# Design review: a minibinder against a bacterial transposase IS200-like domain-containing protein

Target sequence: MIHAVWGTKSRHPYLTKEIRQGVISHIKENAQKKQIYIDTINGYTDHIHCLFGLNADISIAKTLQLIKGESAFWINQEKLTIPKFEWADEYFAASVSESQLNKVRAYILNQEEHHKKISFASEYENFIKKYNFTNHG

Starting binder, 88 residues: SLRPQTAVHAPGPDTRLEATLDEDGIATATYRDGDDSATMTADFSDVLDSDSDSVVAVEVPFEFRGETKTATFFLVPGENTFAARLEQ

Predicted structure:
């Protein structure tokens, strides 16, 4: 299982609750048609967390290109946002051990409740800070 | 602990750092930018059996197109979590 995190361009809060649910539903439906197994997906106003199964014949990079590219196109075709919607180009991904799967699932599912108390705090920044020590000494 | 582990940092559409941590605690990574690539390793063997929740980081300089770049690899042994980041 792979846990991936990516944000909206410049962390613009495009993903209001109603828009977010529609975007998530579309991603899940499109992934299913492409035989991409999504275990858990959720997010907040400016980012997405996705726990997915990696097929042996497709890379993490290609999997995310398919999900991010198609969903951005669909959002703009449906004109769900003002201004024009874009994902950030940057993403992070990491494998999840069997012992951590339930913890990661719960973390992903609780994004809305977690962020209601921490206005516009980015899970993307928290994910980066957890795995990014910039201490050079 | 589940091994091997994989981590990716993609700063942009044409660049990515991909890493795998093996059962012996050796991370092997490839940095790609367009058609060019470089490989590097980081050694976590000294902390592989730890139950610590502290982050262990290894900075690895590497050469790419005549420039020195730096990748940082992270392991949280107690959480069995591995990550990678391209610096700058």
């Amino acid at each position: 299982m792979i846990h991936a995190v990516w944000g909206t361009k410049s962390r613009h809060p495009y993903l209001t609750k109603e828009i977010r649910q529609g975007v998530i539903s579309h991603i899940k439906e499109n992934a299913q048609k492409k035989q991409i197994y999504i275990d858990t997906i959720n997010g907040y106003t400016d980012h997405i967390h996705c726990l997915f199964g990696l097929n042996a014949d497709i890379s993490i990079a290609k999997t995310l290109q398919l999900i991010k590219g198609e969903s951005a196109f669909w959002i703009n075709q449906e004109k769900l946002t003002i201004p024009k919607f874009e994902w950030a180009d940057e993403y992070f991904a990491a494998s999840v051990s069997e012992s951590q799967l339930n913890k990661v699932r719960a973390y992903i599912l609780n994004q809305e409740e977690h962020h209601k108390k921490i206005s516009f705090a980015s899970e993307y920044e928290n994910f980066i800070k957890k795995y990014n020590f910039t201490n050079h000494g | 602990s589940l091994r091997p582990q994989t981590a990716v940092h993609a700063p942009g559409p044409d660049t990515r750092l991909e890493a795998t941590l093996d059962e012996d605690g050796i991370a092997t990574a490839t940095y790609r930018d367009g058609d060019d690539s470089a490989t590097m390793t980081a050694d976590f063997s000294d902390v592989l059996d730890s139950d610590s929740d502290s982050v262990v980081a290894v900075e690895v300089p590497f050469e790419f197109r005549g420039e020195t770049k730096t990748a940082t690899f992270f392991l949280v042994p107690g959480e069995n979590t591995f990550a990678a980041r391209l610096e700058q």

All structures and binding outcomes here are computed predictions, and none comes from an assay.

## Round 1: Ala10Ile, Phe74Met, Phe82Tyr

In the starting design, the initial reference, binder Ala10 rests against target Tyr91 and shares a backbone hydrogen bond with it. Binder Phe74 lies on target Tyr131, Asn132 and Phe133, while binder Phe82 grazes target Ala94. Per the model, binding moves sharply downward. The variant has no reliable placement, and no single mutation can be blamed.

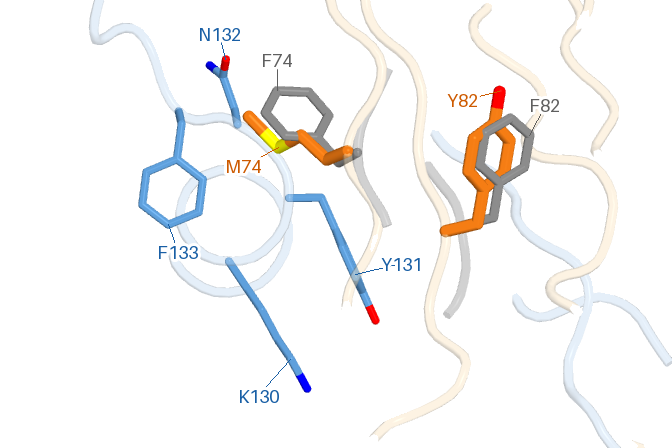
Phe74Met and Phe82Tyr overlaid on the reference pose near target Tyr131, Asn132 and Phe133, with old side chains gray, new ones orange and target residues blue. Here and below, any dashes link polar atoms that lie close in one sampled model; the description keeps to bonds found in a majority of the models.

## Round 2: His9Phe, Phe74Met, Arg85Leu

Binder His9, on the first strand, hydrogen-bonds to target Glu90 and nestles against it and Phe92. Binder Phe74 covers target residues 131 to 133, and Arg85 skims target Phe92, Ile128 and Asn132. I'd call this trio a heavy loser for predicted binding. Its pose is uncertain. Phenylalanine cannot supply histidine's hydrogen bond, which may contribute.

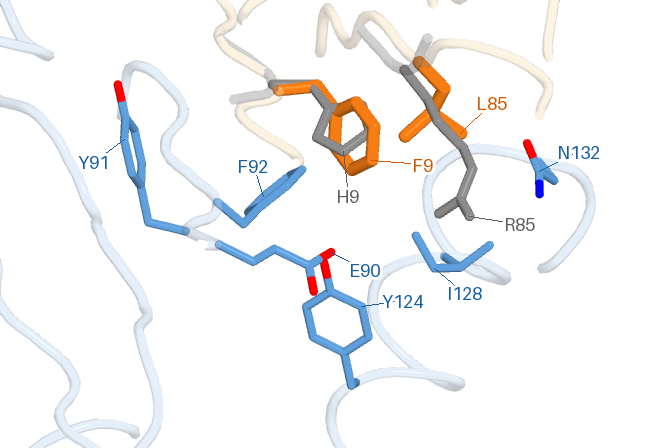
His9Phe and Arg85Leu with target Glu90, Phe92, Ile128 and Asn132.

## Round 3: Pro13Tyr, Arg16Leu, Ala83Tyr

Binder Pro13, in a loop, leans on target Asp89. Of the binder's strand residues, Arg16 brushes target Ala61 and Ala83 meets target Tyr131. In simulations, the variant is predicted to bind far less favorably than the reference. No dependable complex emerges, though crowding by either new tyrosine is conceivable.

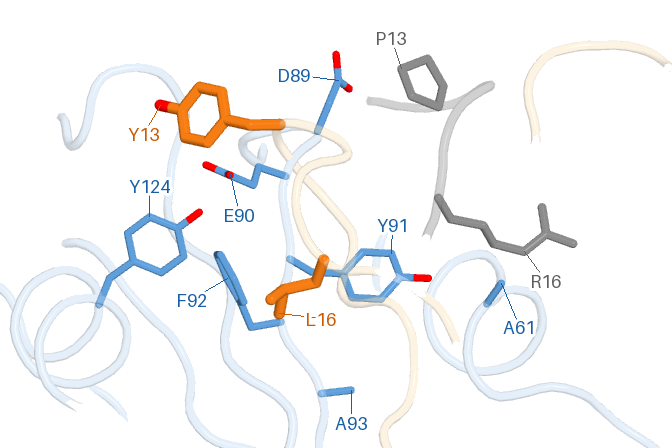
Pro13Tyr and Arg16Leu overlaid on the reference pose near target Asp89 and Ala61.

## Round 4: Gln5Lys, Ala10Met, Thr81Ile

On the binder's first strand, Gln5 just reaches target Ser95 and Ala10 pairs with target Tyr91. On its seventh, Thr81 contacts target Tyr131. Modelled binding drops steeply, and the docking is unresolved. A larger residue at binder position 10 may disturb the backbone pairing, but it is not tested alone.

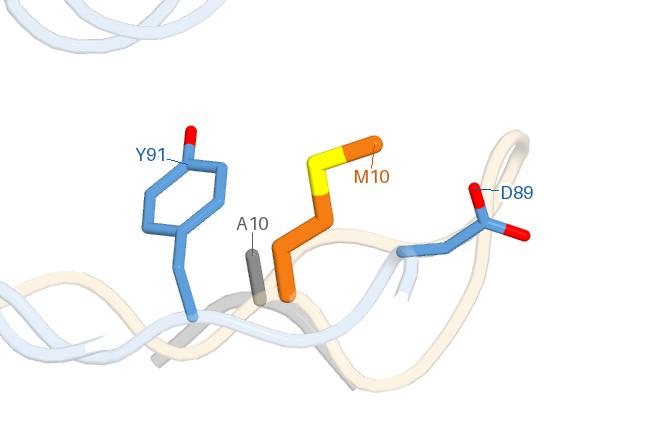
Ala10Met beside target Asp89 and Tyr91.

## Round 5: Phe74Tyr, Arg85Met, Glu87Ile

Binder Phe74 sits against target residues 131 to 133, Arg85 lightly meets target Phe92, Ile128 and Asn132, and the loop residue Glu87 has no regular partner. I'd call the set neutral for predicted binding, so the reference stays.

The binder shifts: its Tyr74 and Ile87 hold no lasting contact, Met85 settles on target Phe92, and Glu79 gains a hydrogen bond involving backbone with target Gln100. Methionine suits an aromatic neighbor, and the gains may offset the contacts lost at position 74.

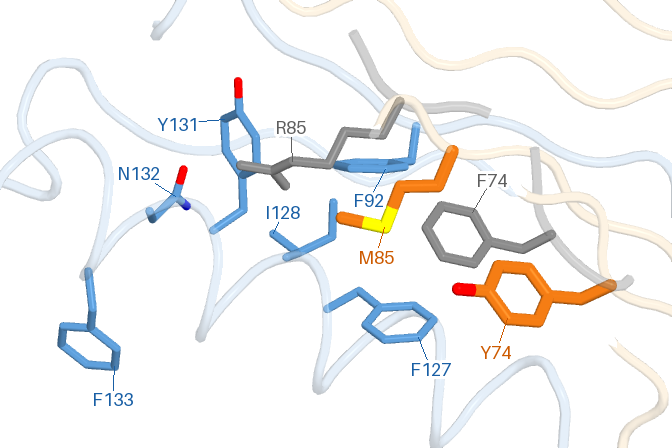
Arg85Met and Phe74Tyr with target Phe92, Tyr131, Asn132 and Phe133.

## Round 6: Ala10Gly

This mutation removes the methyl group from binder Ala10, which touches and backbone-pairs with target Tyr91. In simulations, the variant is predicted to bind less favorably than the reference. Its position is poorly defined. Lost packing or added flexibility might be responsible in this sequence context.

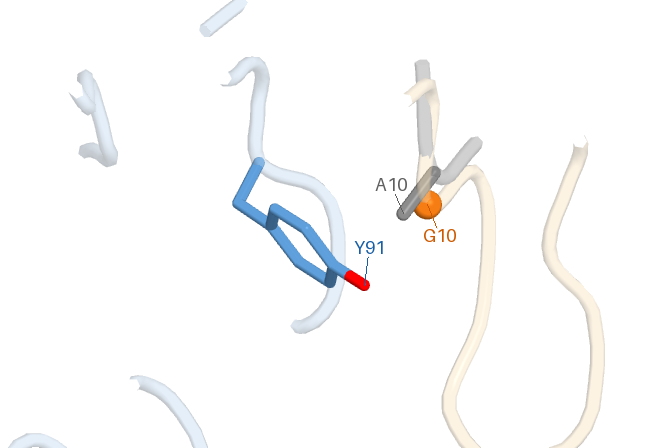
Ala10Gly next to target Tyr91.

## Round 7: Val8Ala, Pro11Ser, Glu87Phe

Binder Val8 fits against target Ile60 and Tyr91 and pairs its backbone with Ala93. Binder Pro11 grazes target Asp89 and Glu90, while binder Glu87 stays clear. Per the model, binding falls a long way, with no trustworthy pose. Shrinking valine plausibly leaves a hydrophobic patch underfilled, although the other mutations may matter.

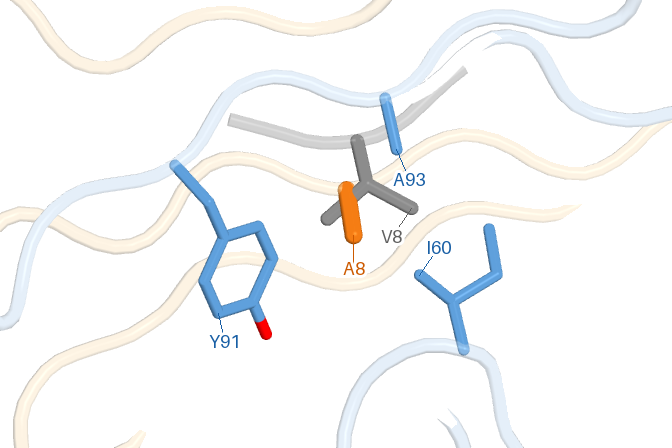
Val8Ala with target Ile60, Tyr91 and Ala93.

## Round 8: Ala10Val, Arg16Ala, Ala83Pro

Binder Ala10, Arg16 and Ala83 meet target Tyr91, Ala61 (faintly) and Tyr131, respectively. I'd call the combination a major loser for computed binding. The model cannot place it with assurance. Proline lacks a backbone NH and could disrupt the seventh strand, while valine again enlarges binder position 10.

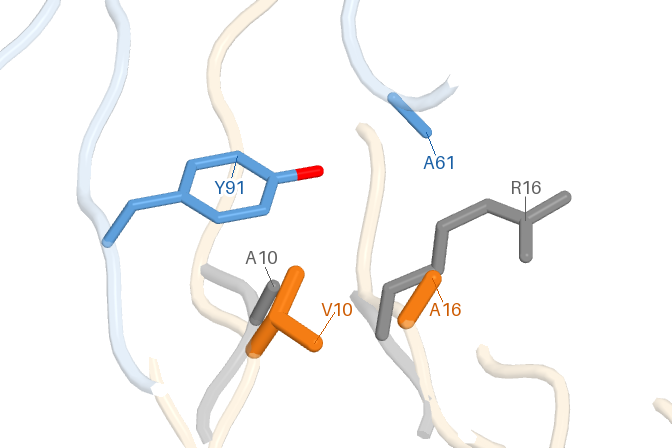
Ala10Val and Arg16Ala overlaid on the reference pose beside target Tyr91 and Ala61.

## Round 9: Gln5Asn, Pro13Tyr, Glu79Ser

Binder Gln5 brushes target Ser95. In the binder's loops, Pro13 rests on target Asp89 and Glu79 forms a salt bridge with target Lys130. The simulated variant is expected to bind much less favorably than the reference and finds no convincing arrangement. Serine cannot keep the salt bridge, but Pro13Tyr, shared with round 3, is also a suspect.

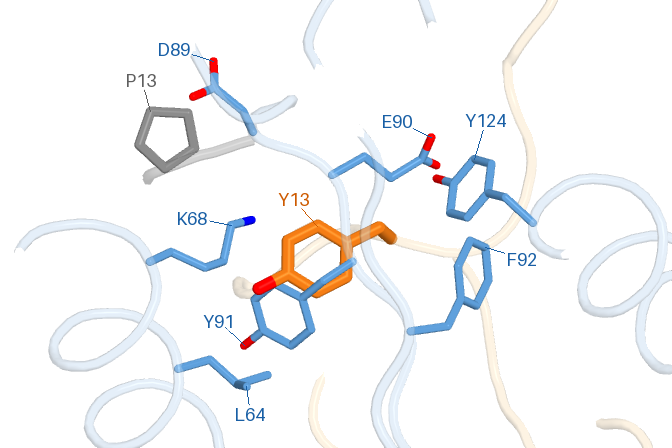
Pro13Tyr overlaid on the reference pose near target Asp89, Glu90 and Tyr91.

## Round 10: His9Met

Binder His9 offers target Glu90 a hydrogen bond while contacting both it and Phe92. Per the model, this one mutation sends binding far downward, leaving the pose in doubt. Together with round 2, this suggests that hydrophobic bulk cannot replace a polar ring beside the target's carboxylate.

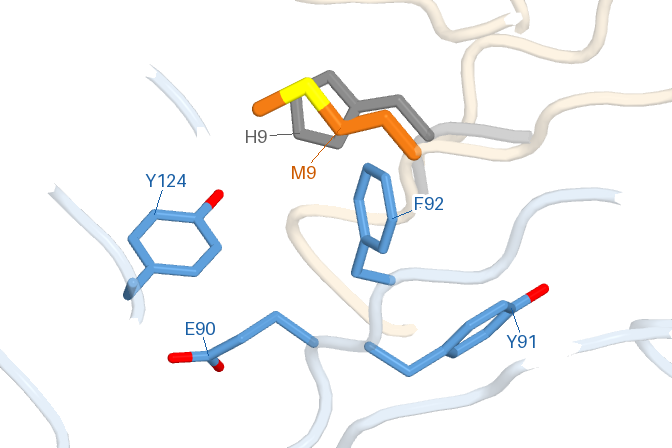
His9Met with target Glu90 and Phe92.

## Round 11: Thr81Gln

Binder Thr81, on the seventh strand, lies against target Tyr131. I'd call Thr81Gln a winner for predicted binding, and it becomes the reference. Binder Gln81 makes no persistent contact with the target, so the contacts do not explain the gain.

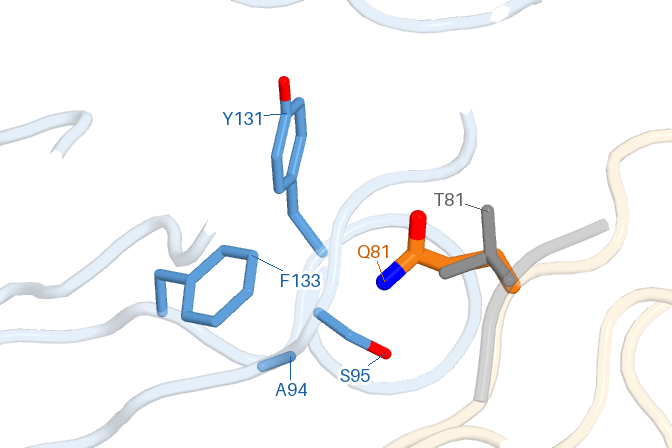
Thr81Gln with target Ala94, Ser95, Tyr131 and Phe133.

## Round 12: Thr6Gln, Ala7Val, Phe74Val

Binder Thr6 makes hydrogen bonds to target Ser95, including one between backbones. Binder Ala7 skims target Ala93 and Ala94, and binder Phe74 now only grazes target Asn132. In simulations, the variant is predicted to bind far less favorably than the reference, without a credible pose. Enlarging two neighboring residues may upset the first strand's pairing, though neither is isolated.

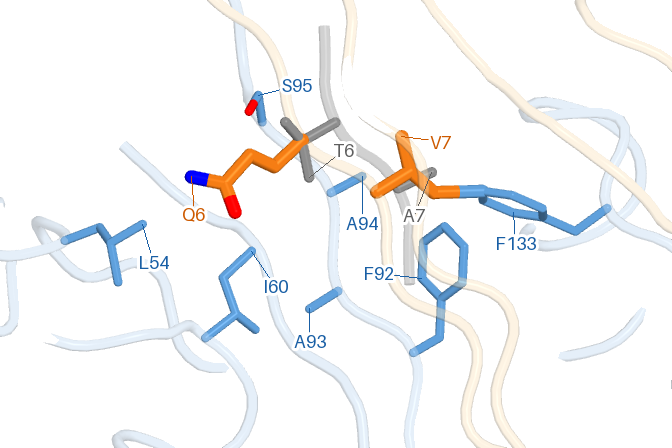
Thr6Gln and Ala7Val with target Ile60, Ala93, Ala94 and Ser95.

## Round 13: Ala10Gly, Pro11Leu, Arg16Ile

Binder Ala10 touches and pairs with target Tyr91. Binder Pro11 lightly meets target Asp89 and Glu90, as Arg16 does target Ala61 and Tyr91. Per the model, binding moves sharply upward, and all three mutations enter the reference.

Binder Gly10 keeps only the backbone bond, and Leu11 and Ile16 remain marginal contacts. Elsewhere, binder Thr6 gains packing with target Ile60, Val55 meets target Tyr131, and Glu79 forms a salt bridge with target Lys103. Binder Pro13 loosens from target Asp89.

Ala10Gly alone lowered predicted binding in round 6, so its effect may depend on its companions or on Gln81. Leucine and isoleucine suit strands better than proline does, and might help the binder seat itself.

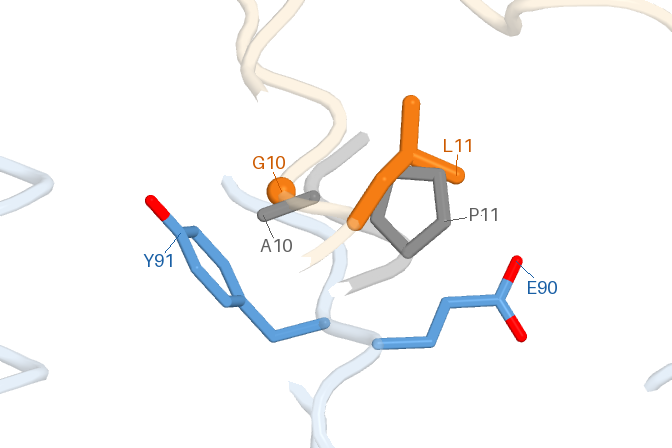
Ala10Gly and Pro11Leu beside target Glu90 and Tyr91.

## Round 14: Pro13Glu

Binder Pro13 now makes only glancing contact with target Asp89. I'd call Pro13Glu neutral for predicted binding, and proline stays. Binder Glu13 brushes target Gln65 instead, suggesting that this loop position contributes little here.

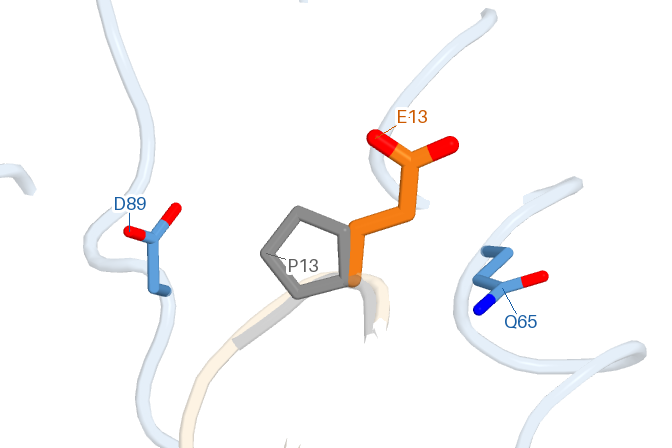
Pro13Glu with target Gln65 and Asp89.

## Round 15: Val8Phe, Gly10Glu, Pro13Asp

Binder Val8 lies against target Ile60 and Tyr91 and pairs with Ala93. Binder Gly10 pairs with target Tyr91, and Pro13 skims target Asp89. In simulations, the variant's computed binding is far less favorable than the reference's, and its placement is unreliable. Bulk may crowd the paired strand, and the new acids could repel target Asp89 and Glu90.

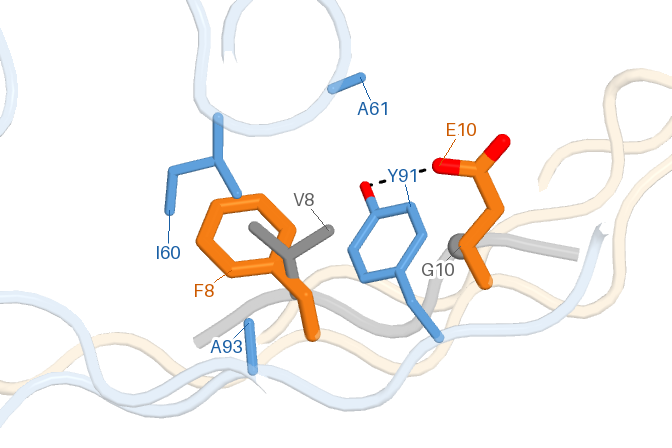
Val8Phe and Gly10Glu with target Ile60, Tyr91 and Ala93.

## Round 16: Phe74Ser, Glu79Arg, Asn80Glu

Binder Phe74 grazes target Tyr131 and Asn132, Glu79 forms a salt bridge with target Lys103, and Asn80, on the seventh strand, just reaches target Ser97. Modelled binding moves upward, making this the reference.

Binder Ser74 has no stable partner, and Arg79 trades the salt bridge for faint contacts with target Ser97, Gln100, Asn132 and Asn135. Binder Glu80 rests on target Ser97 and hydrogen-bonds to it. A carboxylate suits a serine hydroxyl, but the credit cannot be assigned to one mutation.

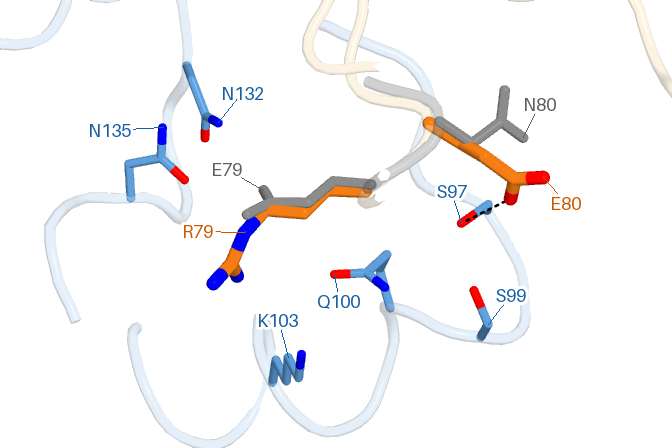
Glu79Arg and Asn80Glu with target Ser97, Gln100, Lys103 and Asn132.

## Round 17: Arg79Gln

Binder Arg79 hovers at the edge of target Ser97, Gln100, Asn132 and Asn135. I'd call Arg79Gln neutral for predicted binding, so arginine stays. Binder Gln79 hydrogen-bonds to target Lys130 without evident benefit, perhaps because water competes for such a bond.

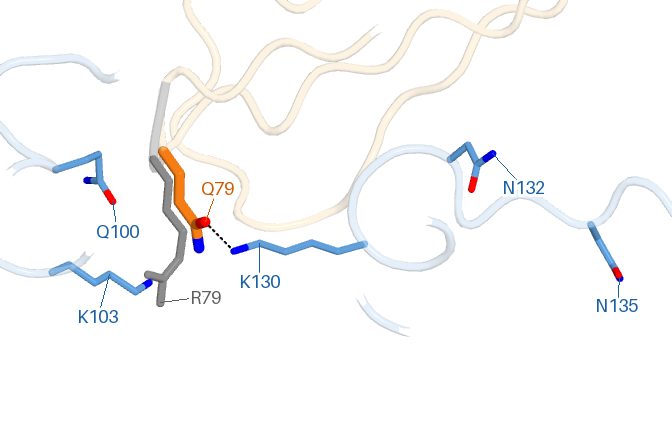
Arg79Gln with target Gln100, Lys130, Asn132 and Asn135.

## The final design

The best design comes from round 16 and carries Ala10Gly, Pro11Leu, Arg16Ile, Phe74Ser, Glu79Arg, Asn80Glu and Thr81Gln. Its predicted binding is far better than the start's, and its interface is modelled with confidence.

Final sequence: SLRPQTAVHGLGPDTILEATLDEDGIATATYRDGDDSATMTADFSDVLDSDSDSVVAVEVPFEFRGETKTATFSLVPGREQFAARLEQ

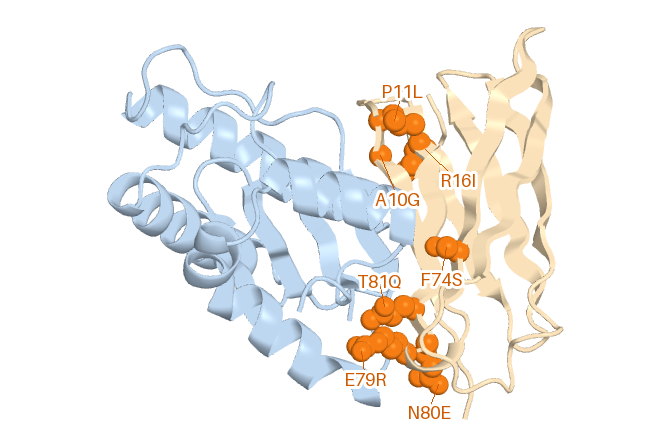
The whole final complex, with the target pale blue, the binder pale orange and side chains that differ from the start as orange spheres.

## What this target wants

The predictions favor a binder strand that pairs with the target's backbone at Ser95, Ala93 and Tyr91, through binder positions 6, 8 and 10. Along it, they favor threonine at 6 and valine at 8 against target Ile60, and histidine at 9 for target Glu90 and Phe92. Position 10 appears best kept small, with glycine favored only in the company of Leu11, Ile16 and Gln81.

A second modelled patch places binder Val55 on target Lys130, Val76 on Asn132, Ala83 on Phe127 and the long Arg85 side chain on Phe92 and Ile128. Binder Glu80 supplies a hydrogen-bond acceptor for target Ser97. Binder position 74 need not be aromatic in this final context, 79 accepts arginine or glutamine, and 13 tolerates glutamate.

The clearest thing to avoid is a hydrophobic replacement for binder His9. On weaker evidence from combined mutations, the predictions also disfavor resizing binder Val8, enlarging positions 6, 7 or 10, and putting tyrosine at 13 or tyrosine or proline at 83.